Q: The target is a pyridine nucleotide-disulfide family oxidoreductase from Neisseriaceae.

Target sequence: MSFGQLSPKLFVAPQVGRAEIEAAAAQGIRTLICNRPEGEEPGQPSTEQLRQWADEAGIEHFIHQPVVAPQIQLNDAKTFAEAVAQSHSPVLAFCRTGTRSSILWALAEAAAGADPQQLLQTAAAAGIDLSTALPRLEAARP

Starting minibinder: QLYSEMSKEEKEAFEKEQYDKYGDPFPLYYEAYEYLKKKAKKNPKLAKRLKEFEKKYPNNFPAFLSFFKEVIKN

This is the structural model for those sequences.
């Protein structure tokens, strides 16, 4: 079981369950970031359930930073990037498909001056299609 | 009804429907369309391609995504 990788410390995935959280911990991940709002779909694990599975697996930090893609602001991306930067271990971020987590990453990188086309390519290599975020990535650049 | 002919409210409803059907890859569909229309104002070749695309593949997000990716490659 492998997760898409966006940077040396950052991995992304679709909605995770118990098995995926256990696999992440086994791979050295110690921080889990949920970018998915509570109750988006029937049968979606609650953040309480996710925290419990994370605790049982030895994940040290569970962060809930819910976002909806059209409402993401640059400050949300900054907060996300700071959480990743502060971790001393690899980080796994997820939402429904991994796309929102990847948008947060890409916006922070673009705001720091990264080339939007390169960000799309890095995301694609991780299995995430960020093509429709290109206008936002261009606008985020200094 | 072509996407380009929709009101703002109709576009938002269409985008929600696409998100529900295809997931996160489509939440910025409206913005991507507006981005292409803006570029087409300064690029007659792109304007023709966009017109032909809209005519041939109205409201078809998988086709739009392929088209958009081809256009932004440059």

A: All structures and binding outcomes here are computed predictions, not measurements.

Q: In the binder's fourth helix, L65 grazes target D129, S131 and T132, F68 and K69 rest on S131, and K69 forms a salt bridge with D129. What is the predicted outcome of L65R, F68Y and K69L together?

A: A large reduction in binding, so the starting design remains the reference, the best so far. No reliable pose emerges. Losing the salt bridge may matter, but no substitution is isolated.

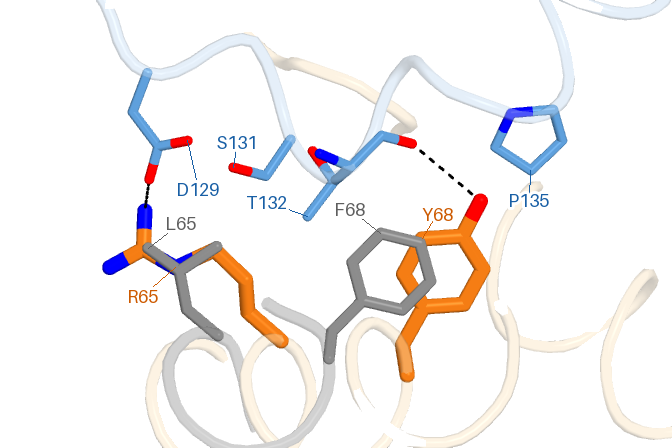
F68Y and L65R near target D129, S131 and T132, with old side chains gray, new ones orange and target residues blue. These views use one predicted model apiece and draw its polar contacts as dashes; the text goes by what most predictions agree on, which may be fewer bonds.

Q: E31, in the binder's second helix, pairs with target R136. True or false: E31R binds less tightly than the reference.

A: True, far less tightly in the prediction, with no dependable pose. Reversing the charge probably turns attraction to R136 into repulsion.

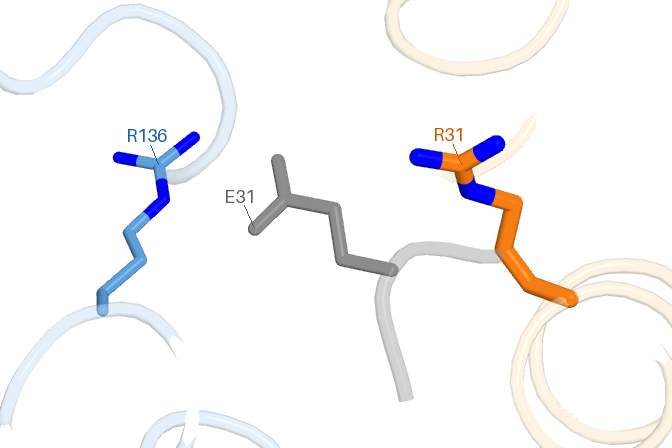
E31R beside target R136, overlaid on the reference pose.

Q: Binder Y35 lies against target L134, P135 and E138, hydrogen-bonding to E138. How does Y35L compare with the reference in predicted affinity?

A: It falls far short and cannot be placed reliably. Leucine lacks the broad ring and the hydroxyl, and either may be needed.

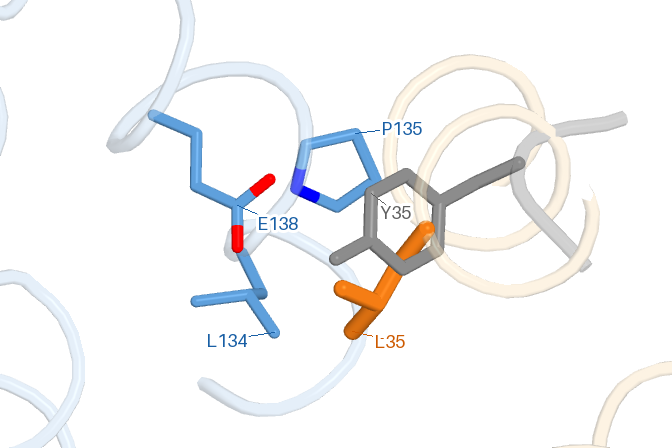
Y35L near target L134, P135 and E138, on the reference pose.

Q: Binder E31 pairs with target R136, A32 touches T132, and I72 contacts S131 and L134, with a backbone hydrogen bond to Q117. What comes of E31D, A32V and I72F?

A: A large drop in predicted binding, with no trustworthy pose. The shorter acid may reach poorly, or the two larger side chains may crowd the interface.

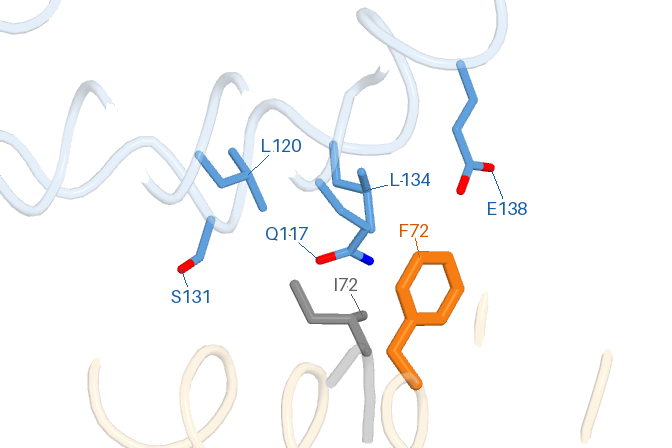
I72F near target Q117, S131 and L134, on the reference pose.

Q: Binder L65, F68 and K69 sit by the target's D129 to T132 stretch. True or false: L65R, F68Q and K69F together weaken binding.

A: True, predicted binding is far weaker, and the pose is uncertain. As in the first variant, arginine arrives at 65 and lysine leaves 69, making both suspects.

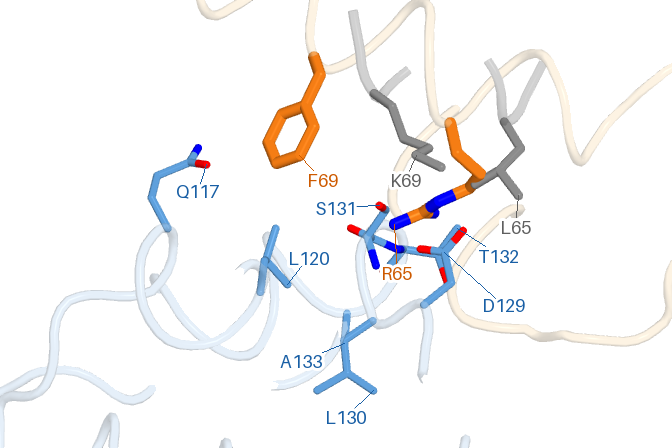
K69F and L65R near target D129, S131 and T132, on the reference pose.

Q: Binder D24 hydrogen-bonds to target T97, touches T99 and pairs with R100; A32 meets T132, and Y35 covers L134, P135 and E138. How does a variant with D24G, A32G and Y35W compare?

A: It falls far below the reference in predicted affinity, with no settled pose. A salt bridge and a hydroxyl are removed, and two glycines could loosen the helix.

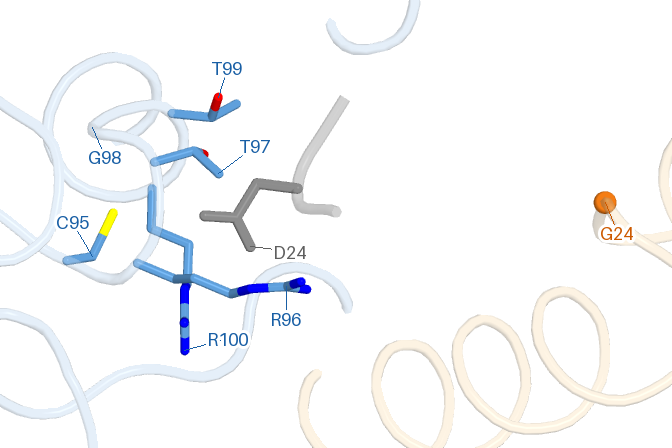
D24G near target T97, T99 and R100, on the reference pose.

Q: Binder P25 grazes target T99 and T132, L28 lies against T132, A133 and R136, and F68 touches S131. What is the outcome of P25K, L28R and F68W?

A: A reduction in predicted binding. The new contacts are uncertain, though added positive charge near target R136 is one plausible cost.

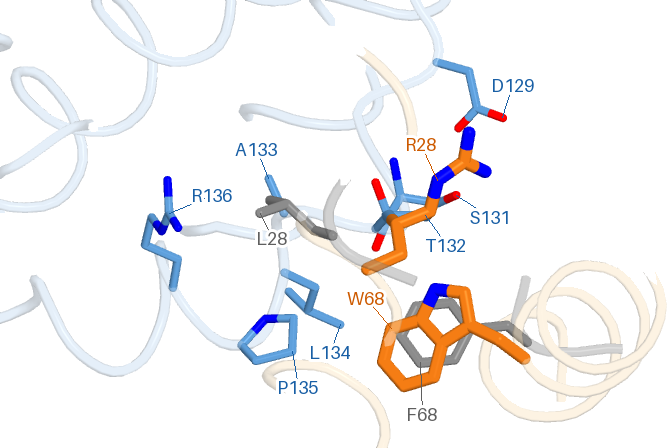
L28R and F68W near target S131, T132, A133 and R136.

Q: Binder D20 only brushes target R96, P25 brushes T99 and T132, and Y29 has no consistent contact. True or false: D20E, P25M and Y29M together weaken binding.

A: False; this variant is predicted to bind more tightly and becomes the reference. M25 settles against target T132, M29 grazes it, and E20 makes no lasting contact, while binder Y19 loses its hydrogen bond to target R100. Packing around T132 may help, but the credit cannot be divided.

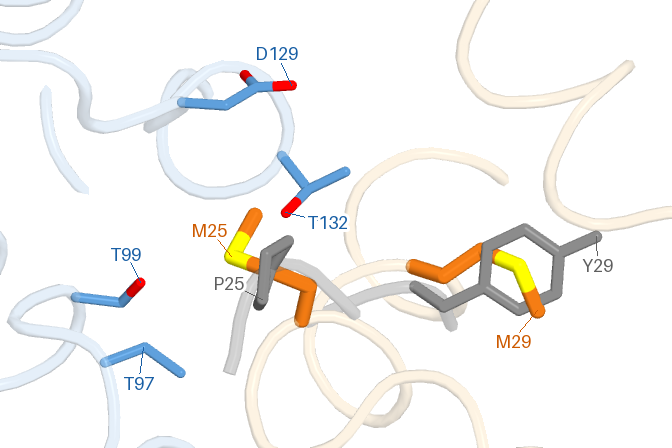
P25M and Y29M near target T97, T99, D129 and T132.

Q: Binder P27 rests on target P70, L28 on T132, A133 and R136, and E31 pairs with R136. How does a variant with P27L, L28M and E31D compare?

A: It falls short of the reference in predicted affinity. All those contacts persist and M28 adds target A69, so the contacts do not explain the loss.

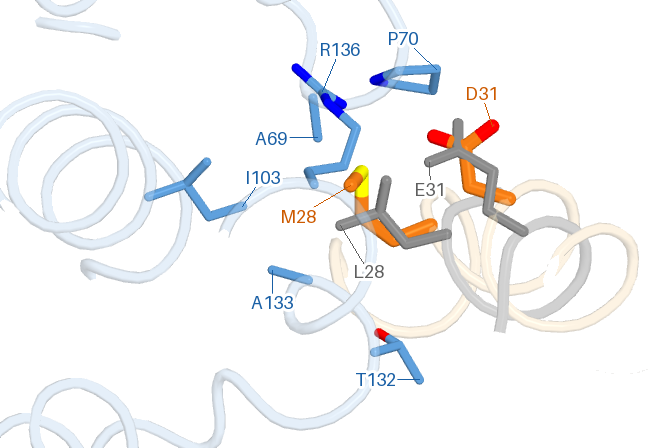
L28M and E31D near target A69, T132, A133 and R136.

Q: F14, in the binder's first helix, has no regular contact with the target. What does F14Y do?

A: It brings no meaningful shift in predicted binding and is not kept. Y14 also finds no partner, so its hydroxyl probably adds little.

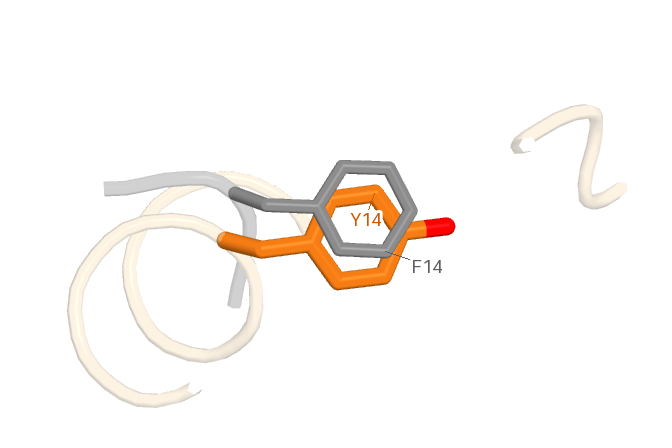
F14Y, with no target residue close enough to draw.

Q: Binder A32 sits against target T132. True or false: A32T binds less tightly than the reference.

A: True, as modelled. T32 still meets T132; binder L65 and F68 gain contacts with target T132 and L134 respectively, while binder L28 loses target A133. The branched side chain may shift a closely fitted helix.

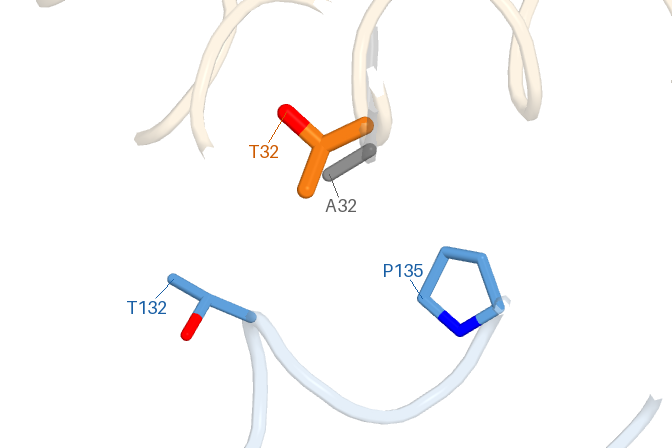
A32T beside target T132 and P135.

Q: Binder P27 touches target P70. How does P27L alone compare?

A: It outperforms the reference in predicted affinity and replaces it. L27 still meets P70, perhaps with a better nonpolar fit or a more regular helix. This points to L28M, E31D or both as the burden in the earlier combination.

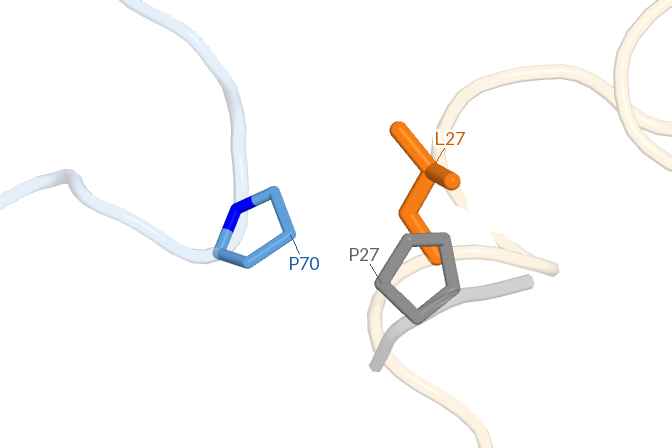
P27L beside target P70.

Q: Binder D24 now lies against target A69, T99 and R100, forming a salt bridge with R100. What is the outcome of D24E?

A: No real change in predicted binding, so D24 stays. E24 keeps those contacts, although binder Y19 loses a backbone hydrogen bond to target R96. Either acid length appears to serve.

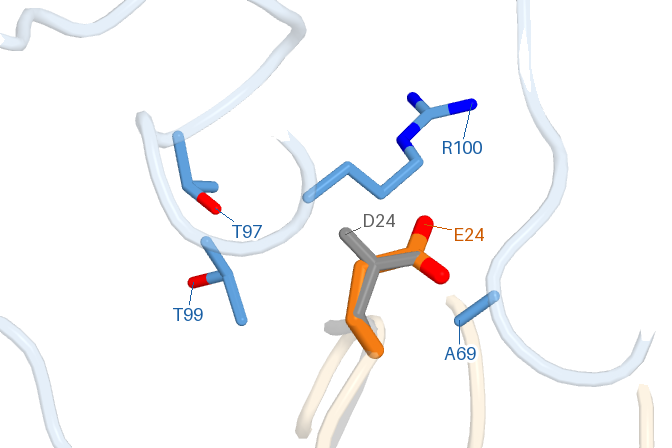
D24E near target A69, T99 and R100.

Q: Binder D24 pairs with target R100, M25 now lines D129 through T132 with a backbone hydrogen bond to T132, and F61 grazes T132. True or false: D24I, M25P and F61H together weaken binding.

A: True, and the predicted loss is large, leaving no credible pose. Removing the acid facing R100 is a likely contributor, though it is not isolated.

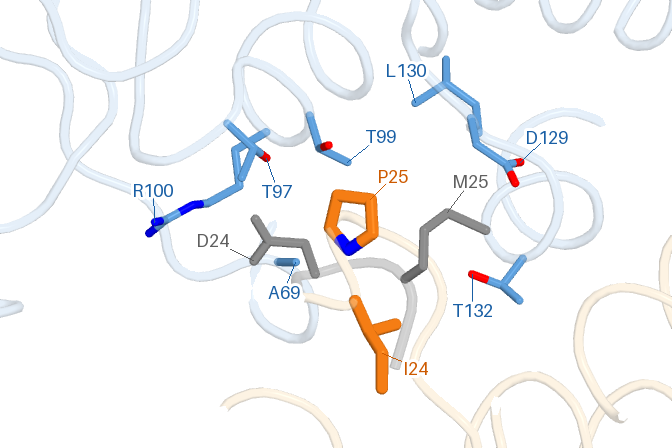
M25P and D24I near target T99, R100 and T132, on the reference pose.

Q: Binder M25 lines target D129 through T132, L65 skims that stretch, and E31 pairs with R136. How does a variant with M25H, E31Q and L65T compare?

A: It trails the reference widely in predicted affinity, and its placement is unresolved. Neutralizing E31 may be costly, consistent with E31R, but the other substitutions could contribute.

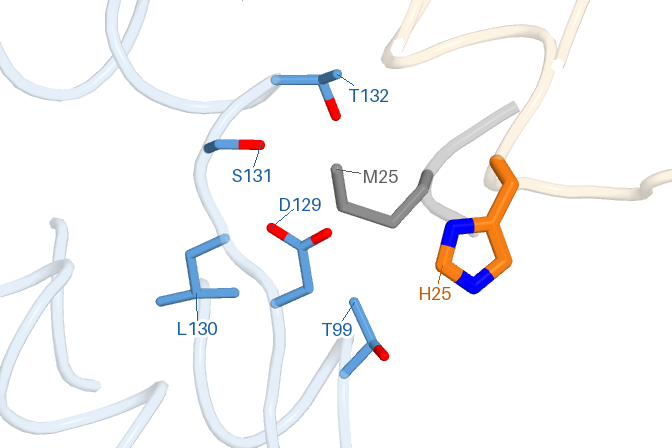
M25H near target D129, L130, S131 and T132.

Q: Binder D24 pairs with target R100, L28 contacts A69, T132 and A133, and F68 meets S131 and P135. What comes of D24M, L28I and F68Y?

A: A large reduction in predicted binding, without a reliable pose. Every variant so far lacking an acid at 24 fares badly, suggesting that the salt bridge matters.

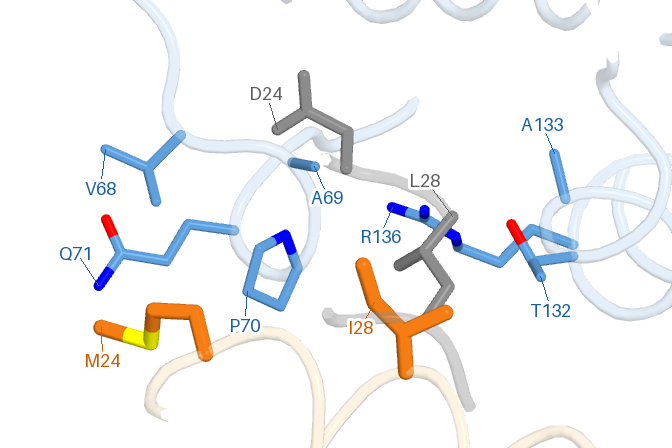
L28I and D24M near target A69, P70, T132 and A133.

Q: Binder M25 runs along target D129 through T132, S66 has no stable contact, and F68 touches S131 and P135. True or false: M25P, S66A and F68Y together weaken binding.

A: False; predicted binding is far tighter, and this becomes the reference. Y68 hydrogen-bonds to the backbone of target S131 and rests on S131 and T132. P25 keeps the backbone hydrogen bond to T132, while A66 has no firm contact. The new hydroxyl bond, proline's rigidity or alanine's preference for helices could each help. M25P and F68Y also appear in earlier losing variants, so their companions there may be to blame.

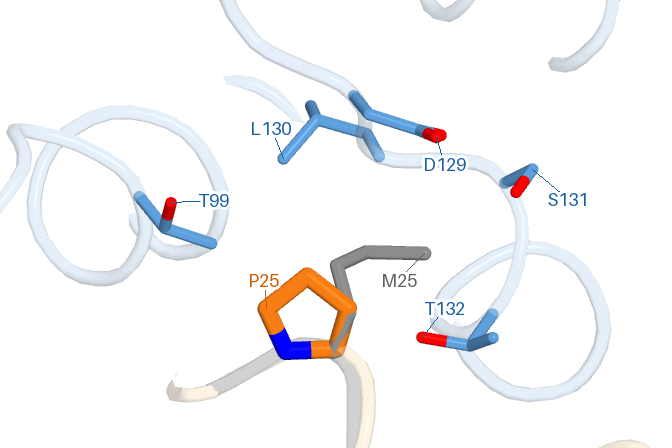
M25P near target T99, D129, S131 and T132.

Q: Binder D24 pairs with target R100, A32 touches T132, and K69 pairs with D129 and touches S131. How does a variant with D24Y, A32T and K69Y compare?

A: It falls far short in predicted affinity, with no dependable pose. Losing two salt bridges probably compounds the cost seen with A32T alone.

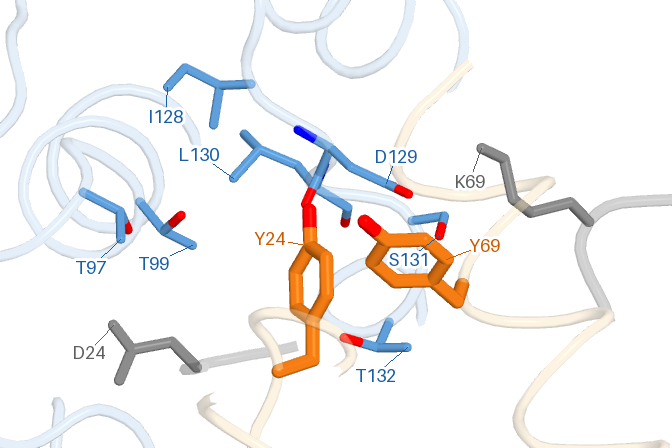
D24Y and K69Y near target T99, D129 and S131, on the reference pose.

Q: Which design is best overall?

A: The one carrying D20E, P27L, Y29M, S66A and F68Y, with proline restored at 25. It has a confidently modelled interface and is predicted to bind far better than the start.

Final sequence: QLYSEMSKEEKEAFEKEQYEKYGDPFLLMYEAYEYLKKKAKKNPKLAKRLKEFEKKYPNNFPAFLAFYKEVIKN

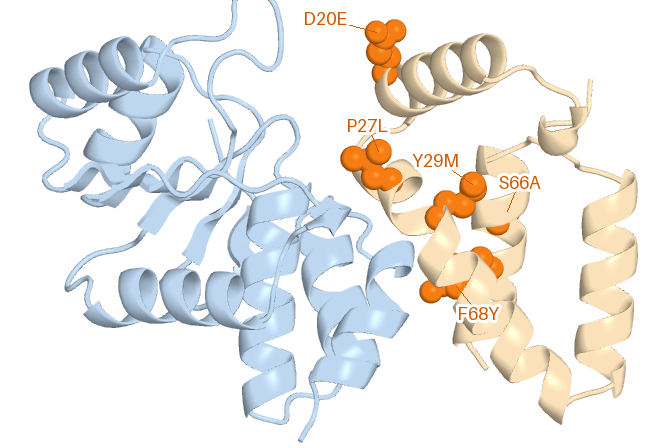
The final complex, with the target pale blue, the binder pale orange and side chains that differ from the start as orange spheres.

Q: What does this target want from a binder?

A: The predictions favor complementary charges: either acid at binder position 24 for target R100, glutamate at 31 for R136, and lysine at 69 for D129. The need for charge at 24 and 69 is inferred from combined substitutions.

They also favor leucine at binder position 27 against target P70, leucine at 28 against A69, T132 and A133, and a small alanine at 32 against T132. Tyrosine suits position 35, where it covers target L134 and P135 and bonds to E138, and probably 68, where it reaches the S131 backbone.

The changes to avoid, on these predictions, are removing or reversing the paired charges, enlarging position 32, and trading the tyrosine at 35 for leucine.